# Shaping a nanobody against a bacterial response regulator

The target comes from a bacterial response regulator with CheY-like receiver, AAA-type ATPase and DNA-binding domains, and the chain used here may be just one of those domains. The site is a patch of loops flanked by helices and strands, mixing charged and nonpolar side chains.

Target sequence: MAKIVIVDDSNADLKLMESILTSGSHTVTALNDPTLAEERIASEKPDLVMLDVVMPAKNGYEVLRGLKRNPVTKDLPVVLVSSKAADTDVRWGLRQGASEYITKPYTAEQVLAAVRKVVG

The binder is a 120-residue nanobody with three variable loops, CDR1, CDR2 and CDR3.

Starting sequence: EVQLLESGGGLVQPGGSLRLSCAASGFTVEYSTMSWVRQAPGKGPEWVSAIRGSSGRTDYADSVKGRFTISRDNSKNTLYLQMNSLRAEDTAVYYCAKSKDGRRYEFEYRGQGTLVTVSS

A model of the two together, with the target as the first chain:
Amino acid sequence: MAKIVIVDDSNADLKLMESILTSGSHTVTALNDPTLAEERIASEKPDLVMLDVVMPAKNGYEVLRGLKRNPVTKDLPVVLVSSKAADTDVRWGLRQGASEYITKPYTAEQVLAAVRKVVG
Amino acid sequence: EVQLLESGGGLVQPGGSLRLSCAASGFTVEYSTMSWVRQAPGKGPEWVSAIRGSSGRTDYADSVKGRFTISRDNSKNTLYLQMNSLRAEDTAVYYCAKSKDGRRYEFEYRGQGTLVTVSS
């Protein structure tokens, strides 16, 4: 059981991810607004962040960089979630400090396995 | 300047106990994912246990579950490993390590280690 924050500006994707994670007995806080994500994550003190990459107002890499600059959150594991599935996209995400990278479309098992890999 | 200084190792009989300490400076243990890693003579490194930064969640290798307890004292910026029911196969140099960017098995800093010998 882990405390997880998910960040995605798509309400449909938030609901899907939240459903999967709660089915795995995790506690979930869903954030629809990426511009407020860094502040909310710091105050929530989660074990893991599931972070969508493609978000027009503030993309997932901008959020990730902000988390890495803040001493309170810089060591917090982040799993990136993205429709960008090329090997170069995945390698770039991991190089930027993400702990894992999940491509869309995903299955419940892929999500839950990634969570187990990162937080045990 | 980051420093990790392990202590508390020594010679102990099988079934005995030891408590290892790791005094940290140059970063905040509370906000960091910290691990104990051990290396037996002539063997490669083996991950033993970790404690997550802000959440304080702990994880253990199967070989030590139920016998070892990782903990920290955030006011002293110090990491601990309580080792009980020690066995000969626990003989190793024990290192404390700080994770890079929350990655599970990638460490950016490691101490000099402290030797634990379990012998009749």

Numbering is sequential along each chain and follows no antibody scheme. Every structure here is computed, and every verdict on binding comes from a predicted interface rather than a measurement. Each variant is made from the best design so far and compared with it.

## The binder's three loops

Assuming the Y31R variant were built, would it beat the starting design at binding the target?

Prediction: probably not; it would fall short. An aromatic ring in CDR1 gives way to a flexible, positive side chain. Neither design is placed reliably on the target, so contacts cannot explain the loss.

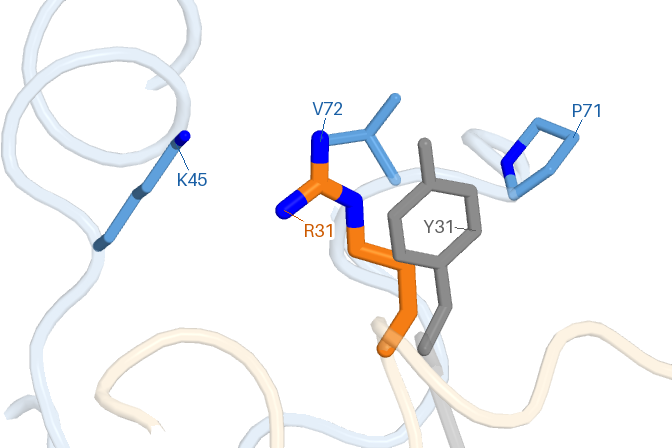
Y31R near target Lys45, Pro71 and Val72, with the old side chain gray, the new one orange and target residues blue. These views use one predicted model apiece and draw its polar contacts as dashes; the text follows the consensus of the predictions, so the two can differ.

Is Y31F an upgrade?

Prediction: no, more of a sidegrade, and Tyr31 stays. Phenylalanine keeps the ring and drops the hydroxyl. The placement remains uncertain, but the contrast with arginine suggests that the ring is the useful part.

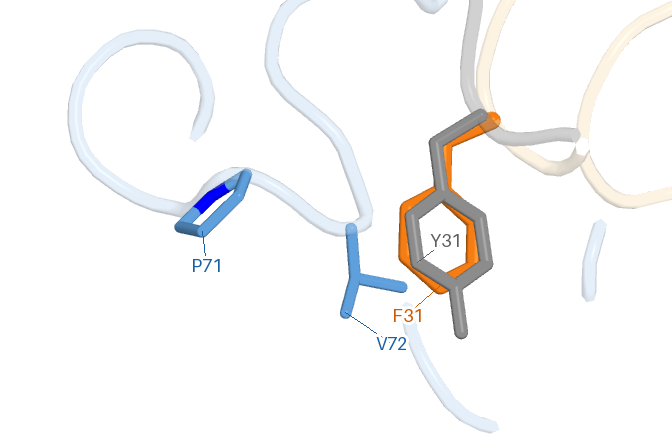
Y31F beside target Pro71 and Val72.

Before R52V/R57Y/D59W goes on the order sheet, does it hurt binding?

Prediction: yes, binding suffers. Three charged CDR2 residues become nonpolar or aromatic. With no dependable model of the complex, and all three changed together, none can be singled out.

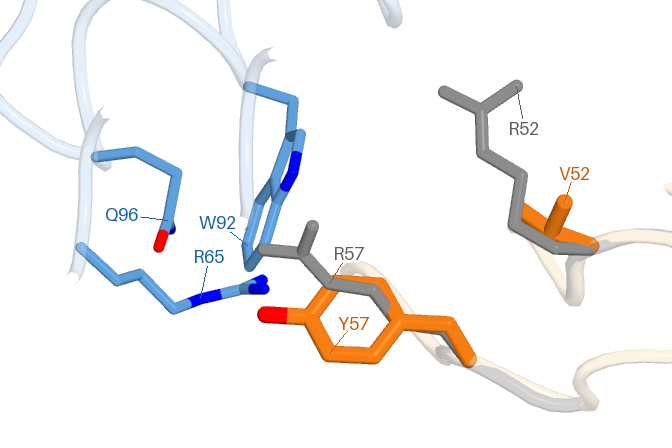
R57Y and R52V near target Arg65, Trp92 and Gln96, with the old binder laid onto the new pose.

Would a D101Y variant outdo the best design so far?

Prediction: probably not; it would bind less well. A small acid in CDR3 becomes a bulky aromatic residue, and the binder still has no clear docking position to tell us why that costs.

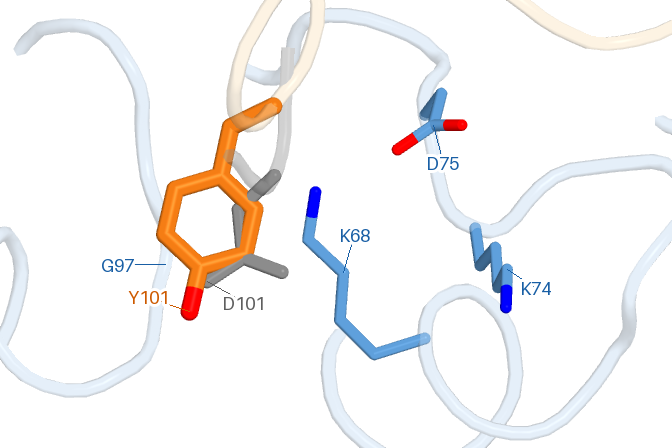
D101Y among target Lys68, Lys74, Asp75 and Gly97.

Is R52E a step up?

Prediction: no, a step down. This replacement reverses a charge in CDR2. Both variants that remove binder Arg52 have fared worse, hinting that it is useful, though no trustworthy contacts support the idea here.

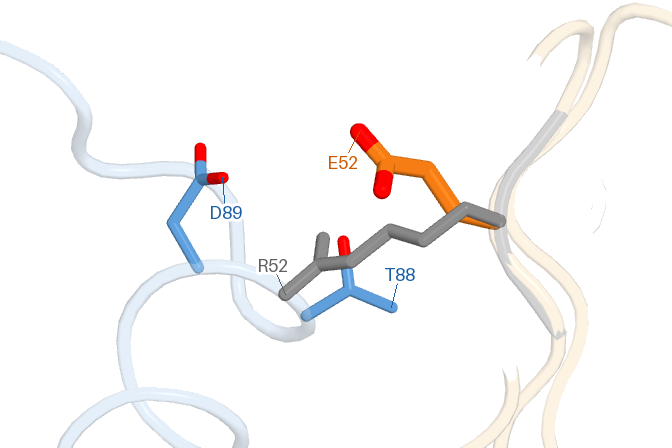
R52E near target Thr88 and Asp89, with the old binder superimposed on the new pose.

Does R103Y hurt binding to the target?

Prediction: yes, it does. CDR3 trades a long, positive side chain for a neutral ring. The lost charge may matter, but the complex is too uncertain to identify a partner for it.

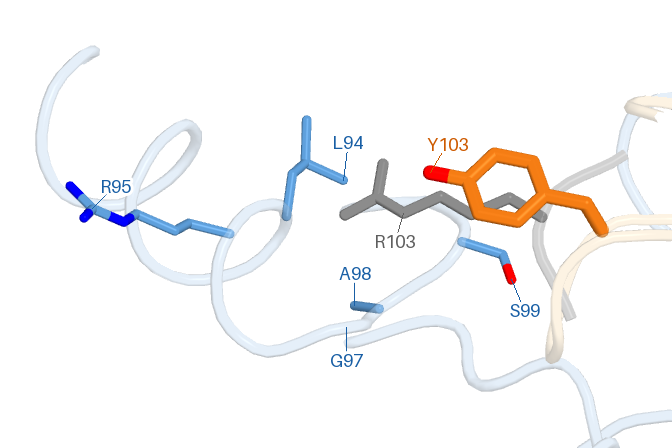
R103Y with target Leu94, Arg95, Gly97, Ala98 and Ser99.

If we built G102D, would it beat the best design so far?

Prediction: probably not; it would trail. Glycine allows backbone shapes that other residues resist, so aspartate may constrain CDR3 as well as adding charge. Without a settled complex, that remains an inference.

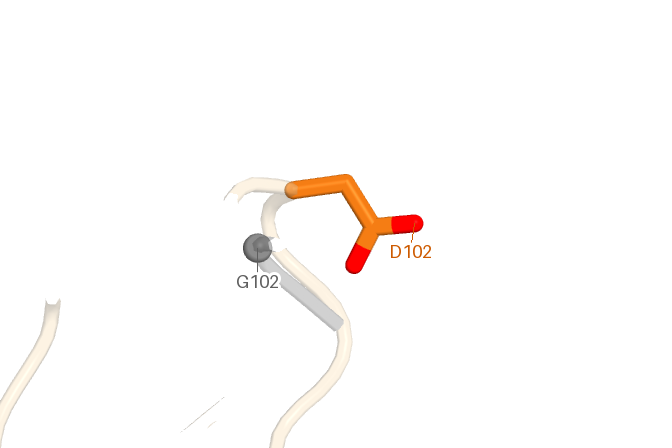
G102D with the old binder laid onto the new pose and no target residue close enough to draw.

Is Y31H/D101G/G102A an upgrade?

Prediction: no, a downgrade. CDR1 receives a smaller, more polar ring, while CDR3 loses an acid and has its glycine shifted by one place. The docking is again too doubtful to explain the result, and the starting design stands.

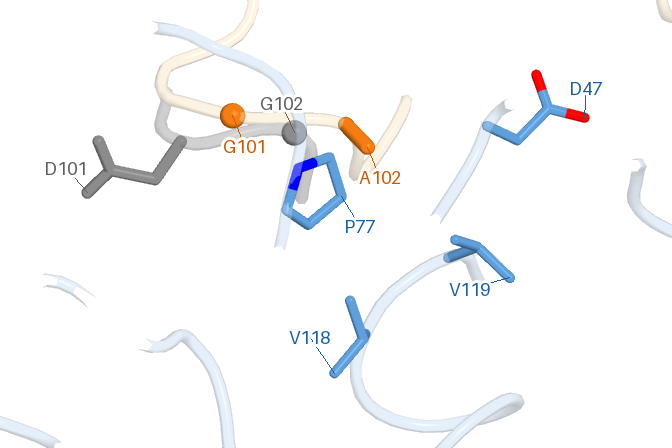
D101G and G102A near target Asp47, Pro77, Val118 and Val119, with the old binder overlaid on the new pose.

## CDR1 and CDR2

Before we order T33R, should we expect it to hurt binding?

Prediction: no, it actually helps. The binder now has a definite position in the model, with Arg33 of CDR1 just grazing target Val119. Arginine reaches much farther than threonine, which may help, although so light a touch hardly explains the whole gain. T33R is carried forward.

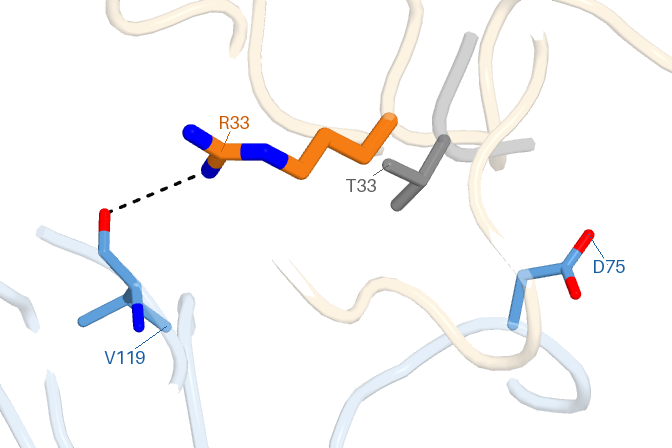
T33R with target Asp75 and Val119.

Assuming S54Y were added, would it beat the best design so far?

Prediction: most likely yes, by a wide margin. In CDR2, Ser54 rests against target Lys45. Tyrosine keeps that contact, reaches target Leu76 and hydrogen-bonds to the backbone of target Val72. A ring that covers nonpolar surface while anchoring its polar tip apparently outweighs the lost contact between binder Arg104 and target Gly120. S54Y is kept alongside T33R.

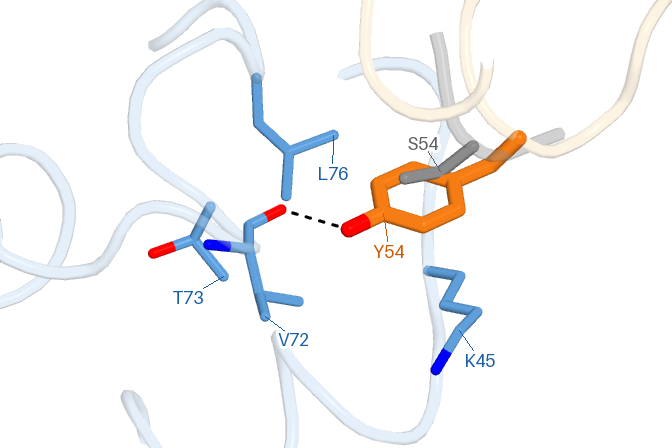
S54Y among target Lys45, Val72, Thr73 and Leu76.

Is S32A an improvement?

Prediction: no, more of a sideways move. Ser32 in CDR1 hydrogen-bonds to target Asp75, which alanine only brushes, and binder Lys98 now sits near the similarly charged target Lys74. The serine's bond seems dispensable, but the variant is not adopted.

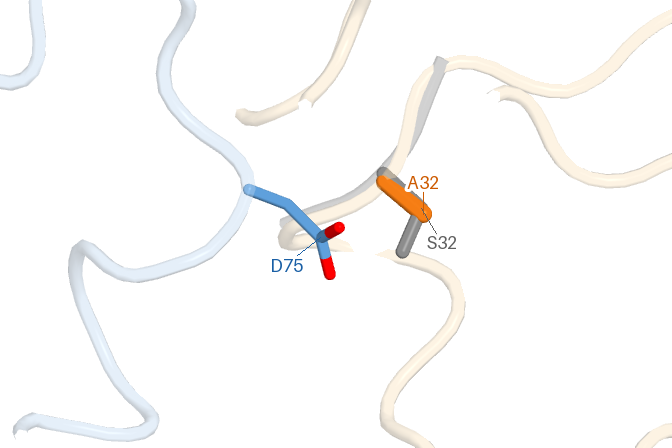
S32A beside target Asp75.

Before Y31I goes on the order sheet, does it harm binding?

Prediction: yes, binding suffers badly. Binder Tyr31 lies against target Pro71 and Val72, whereas isoleucine meets Asp75 instead. Hydrogen bonds also rearrange in the other loops: some form, but those from binder Arg52, Gly102 and Arg103 to target Met1, Asp75 and Ser99, respectively, disappear. A flat ring may seat the whole binder in a way that a branched side chain cannot.

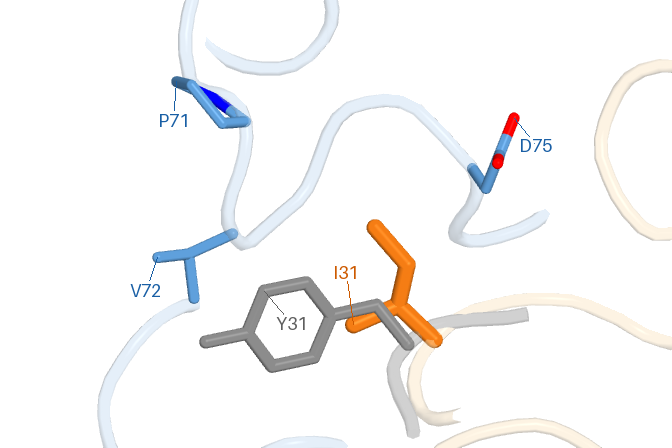
Y31I with target Pro71, Val72 and Asp75.

Would an E30S variant bind better than the best design so far?

Prediction: probably not; it would fall far short. Neither glutamate nor serine at this CDR1 position makes a lasting contact with the target, so direct contacts do not explain the drop. Neighbouring Tyr31 loses its hold on target Pro71, while binder Arg57 gains a bond to the backbone of target Met1. Perhaps Glu30 helps position its loop.

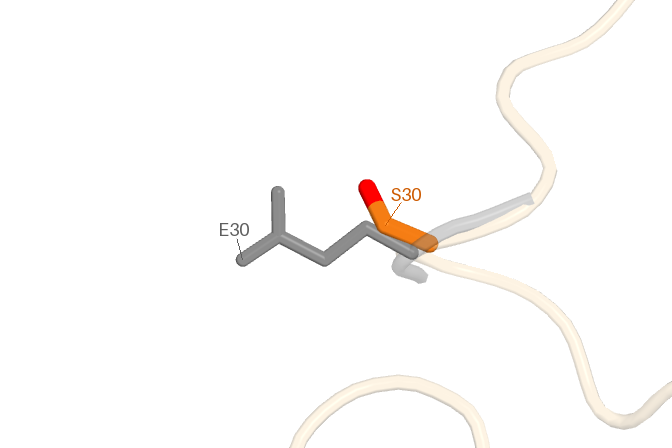
E30S, with no target residue near enough to be drawn.

With Arg33 and Tyr54 now in the binder, is Y31F an upgrade?

Prediction: no, a sidegrade again. Phenylalanine still leans on target Val72, though it gives up Pro71. Set beside the isoleucine and arginine results, this suggests that the six-membered aromatic ring matters and its hydroxyl adds little. Tyr31 remains.

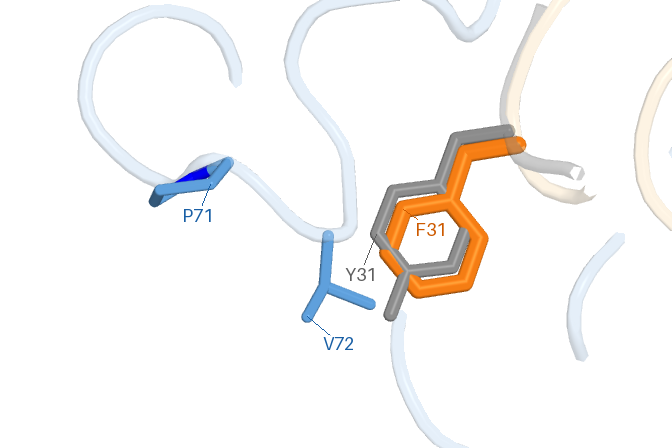
Y31F next to target Pro71 and Val72.

Does the same replacement in CDR2, Y54F, hurt binding?

Prediction: yes, severely. Phenylalanine touches target Lys45 and Val72 but loses the Leu76 contact and cannot hydrogen-bond to the Val72 backbone. Binder Arg33 also loses a hydrogen bond to the backbone of target Val119, and binder Tyr105 comes away from target Val118. Here the hydroxyl probably fixes the ring in place, so two tyrosines in one interface can have quite different jobs.

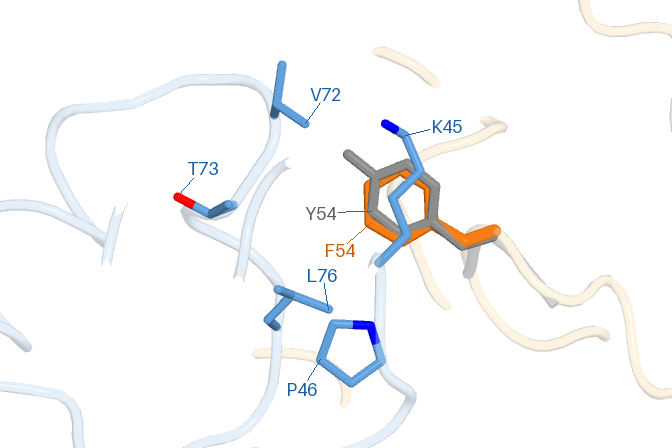
Y54F among target Lys45, Pro46, Val72, Thr73 and Leu76.

## CDR3 and its neighbouring loops

Assuming S32A/D101N/Y105G were built, would it beat the best design so far?

Prediction: most likely, yes. Binder Asp101 forms a salt bridge with target Lys68 but also lies near the negative target Asp75. Neutral asparagine avoids that repulsion and still hydrogen-bonds to Lys68. It also nestles against target Gly97 and bonds to that residue's backbone, while its own backbone bonds to target Ser99.

Glycine at 105 gives up the tyrosine's contacts with target Ser99, Lys117 and Val118, and Ala32 gives up the hydrogen bond to target Asp75. Binder Arg103 rearranges its hydrogen bonds and gains a salt bridge with target Glu100, while binder Arg104 leaves target Val119. Since S32A alone is about neutral, the CDR3 pair plausibly supplies the gain, but their shares cannot be separated. All three replacements are carried forward.

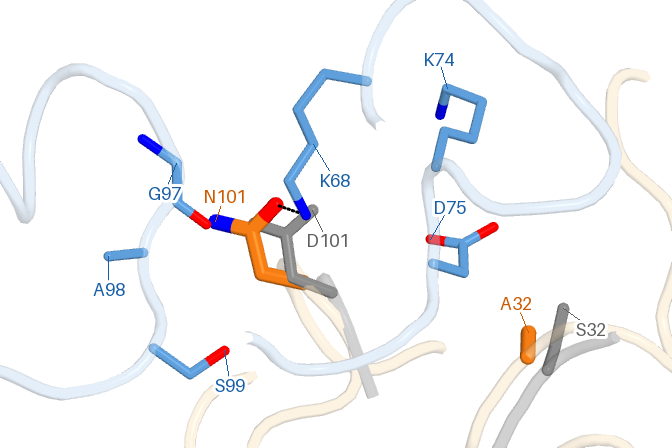
D101N and S32A with target Lys68, Lys74, Asp75, Gly97, Ala98 and Ser99.

Is R52W an upgrade?

Prediction: no, a steep downgrade. Arg52 in CDR2 forms a salt bridge with target Asp47 and hydrogen-bonds to the backbones of target Met1 and Val119. Tryptophan presses against target Ala2, Asp47 and Val119 but makes none of those polar links. Bulk seems a poor substitute for a positive group with several hydrogen-bond donors, which also fits the earlier losses at this position.

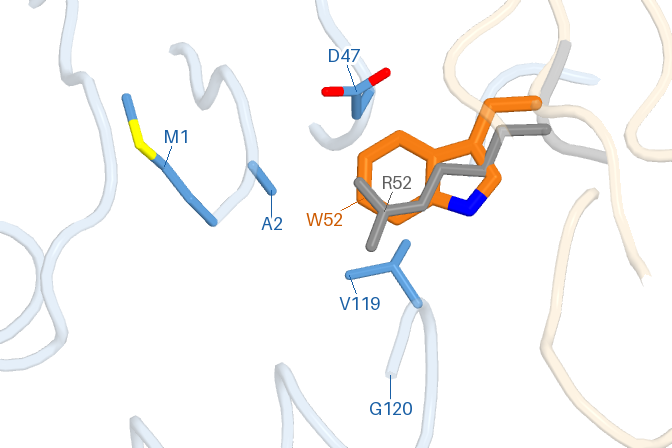
R52W among target Met1, Ala2, Asp47, Val119 and Gly120.

Before we order R33Y/N101G/G102A, does it hurt binding?

Prediction: yes, greatly, and the binder no longer has a reliable placement. The replacements hit three hydrogen-bonding residues: Arg33, linked to target Val119; Asn101, linked to target Lys68, Gly97 and Ser99; and Gly102, paired backbone to backbone with target Asp75. Disturbing several anchors probably unseats the binder, but no single replacement can take the blame.

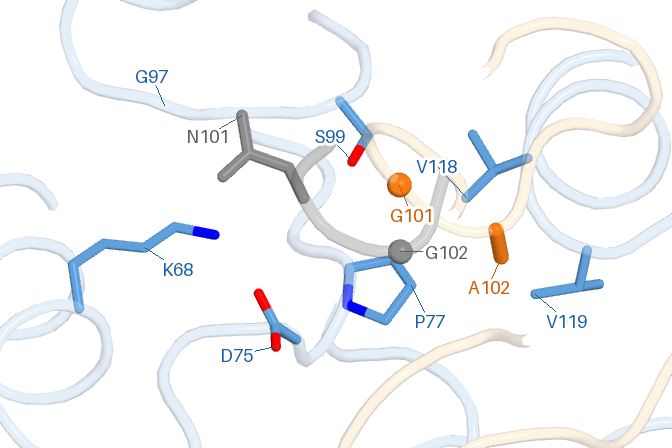
N101G and G102A with target residues including Lys68, Asp75, Gly97, Ser99 and Val119.

## The whole interface

The best design overall is S32A/T33R/S54Y/D101N/Y105G. It is predicted to bind far better than the start, with a confidently modelled interface.

Final sequence: EVQLLESGGGLVQPGGSLRLSCAASGFTVEYARMSWVRQAPGKGPEWVSAIRGYSGRTDYADSVKGRFTISRDNSKNTLYLQMNSLRAEDTAVYYCAKSKNGRRGEFEYRGQGTLVTVSS

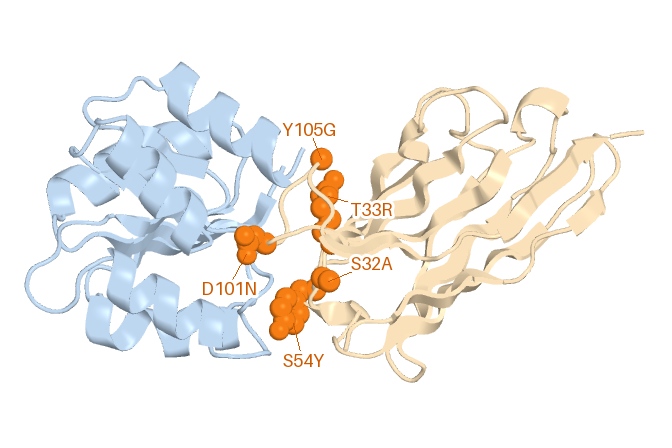
The final complex, with the target pale blue, the binder pale orange and the side chains that differ from the start as orange spheres.

So what does this target want from a binder? The predictions favor an aromatic ring at binder position 31, either tyrosine or phenylalanine, against the target loop that carries Val72. At 54 they favor tyrosine specifically, which covers target Lys45 and Leu76 and bonds to the Val72 backbone.

They also favor hydrogen bonds to other exposed target backbone, together with matched charges. Binder Arg33 and Arg52 both reach target Val119, and Arg52 pairs with target Asp47. In CDR3, the preferred combination has a neutral amide at 101 between target Lys68 and Asp75, glycine at 102 against the Asp75 backbone, and arginine at 103 facing target Glu100. Binder Arg104, never varied, adds bonds to the backbones of target Arg116 and Val118.

The predictions argue against trading Arg52 or Arg103 for aromatic bulk, removing the ring at 31 or the hydroxyl at 54, and adding a side chain at 102. They also favor keeping binder Glu30, which appears to matter even without a steady hold on the target.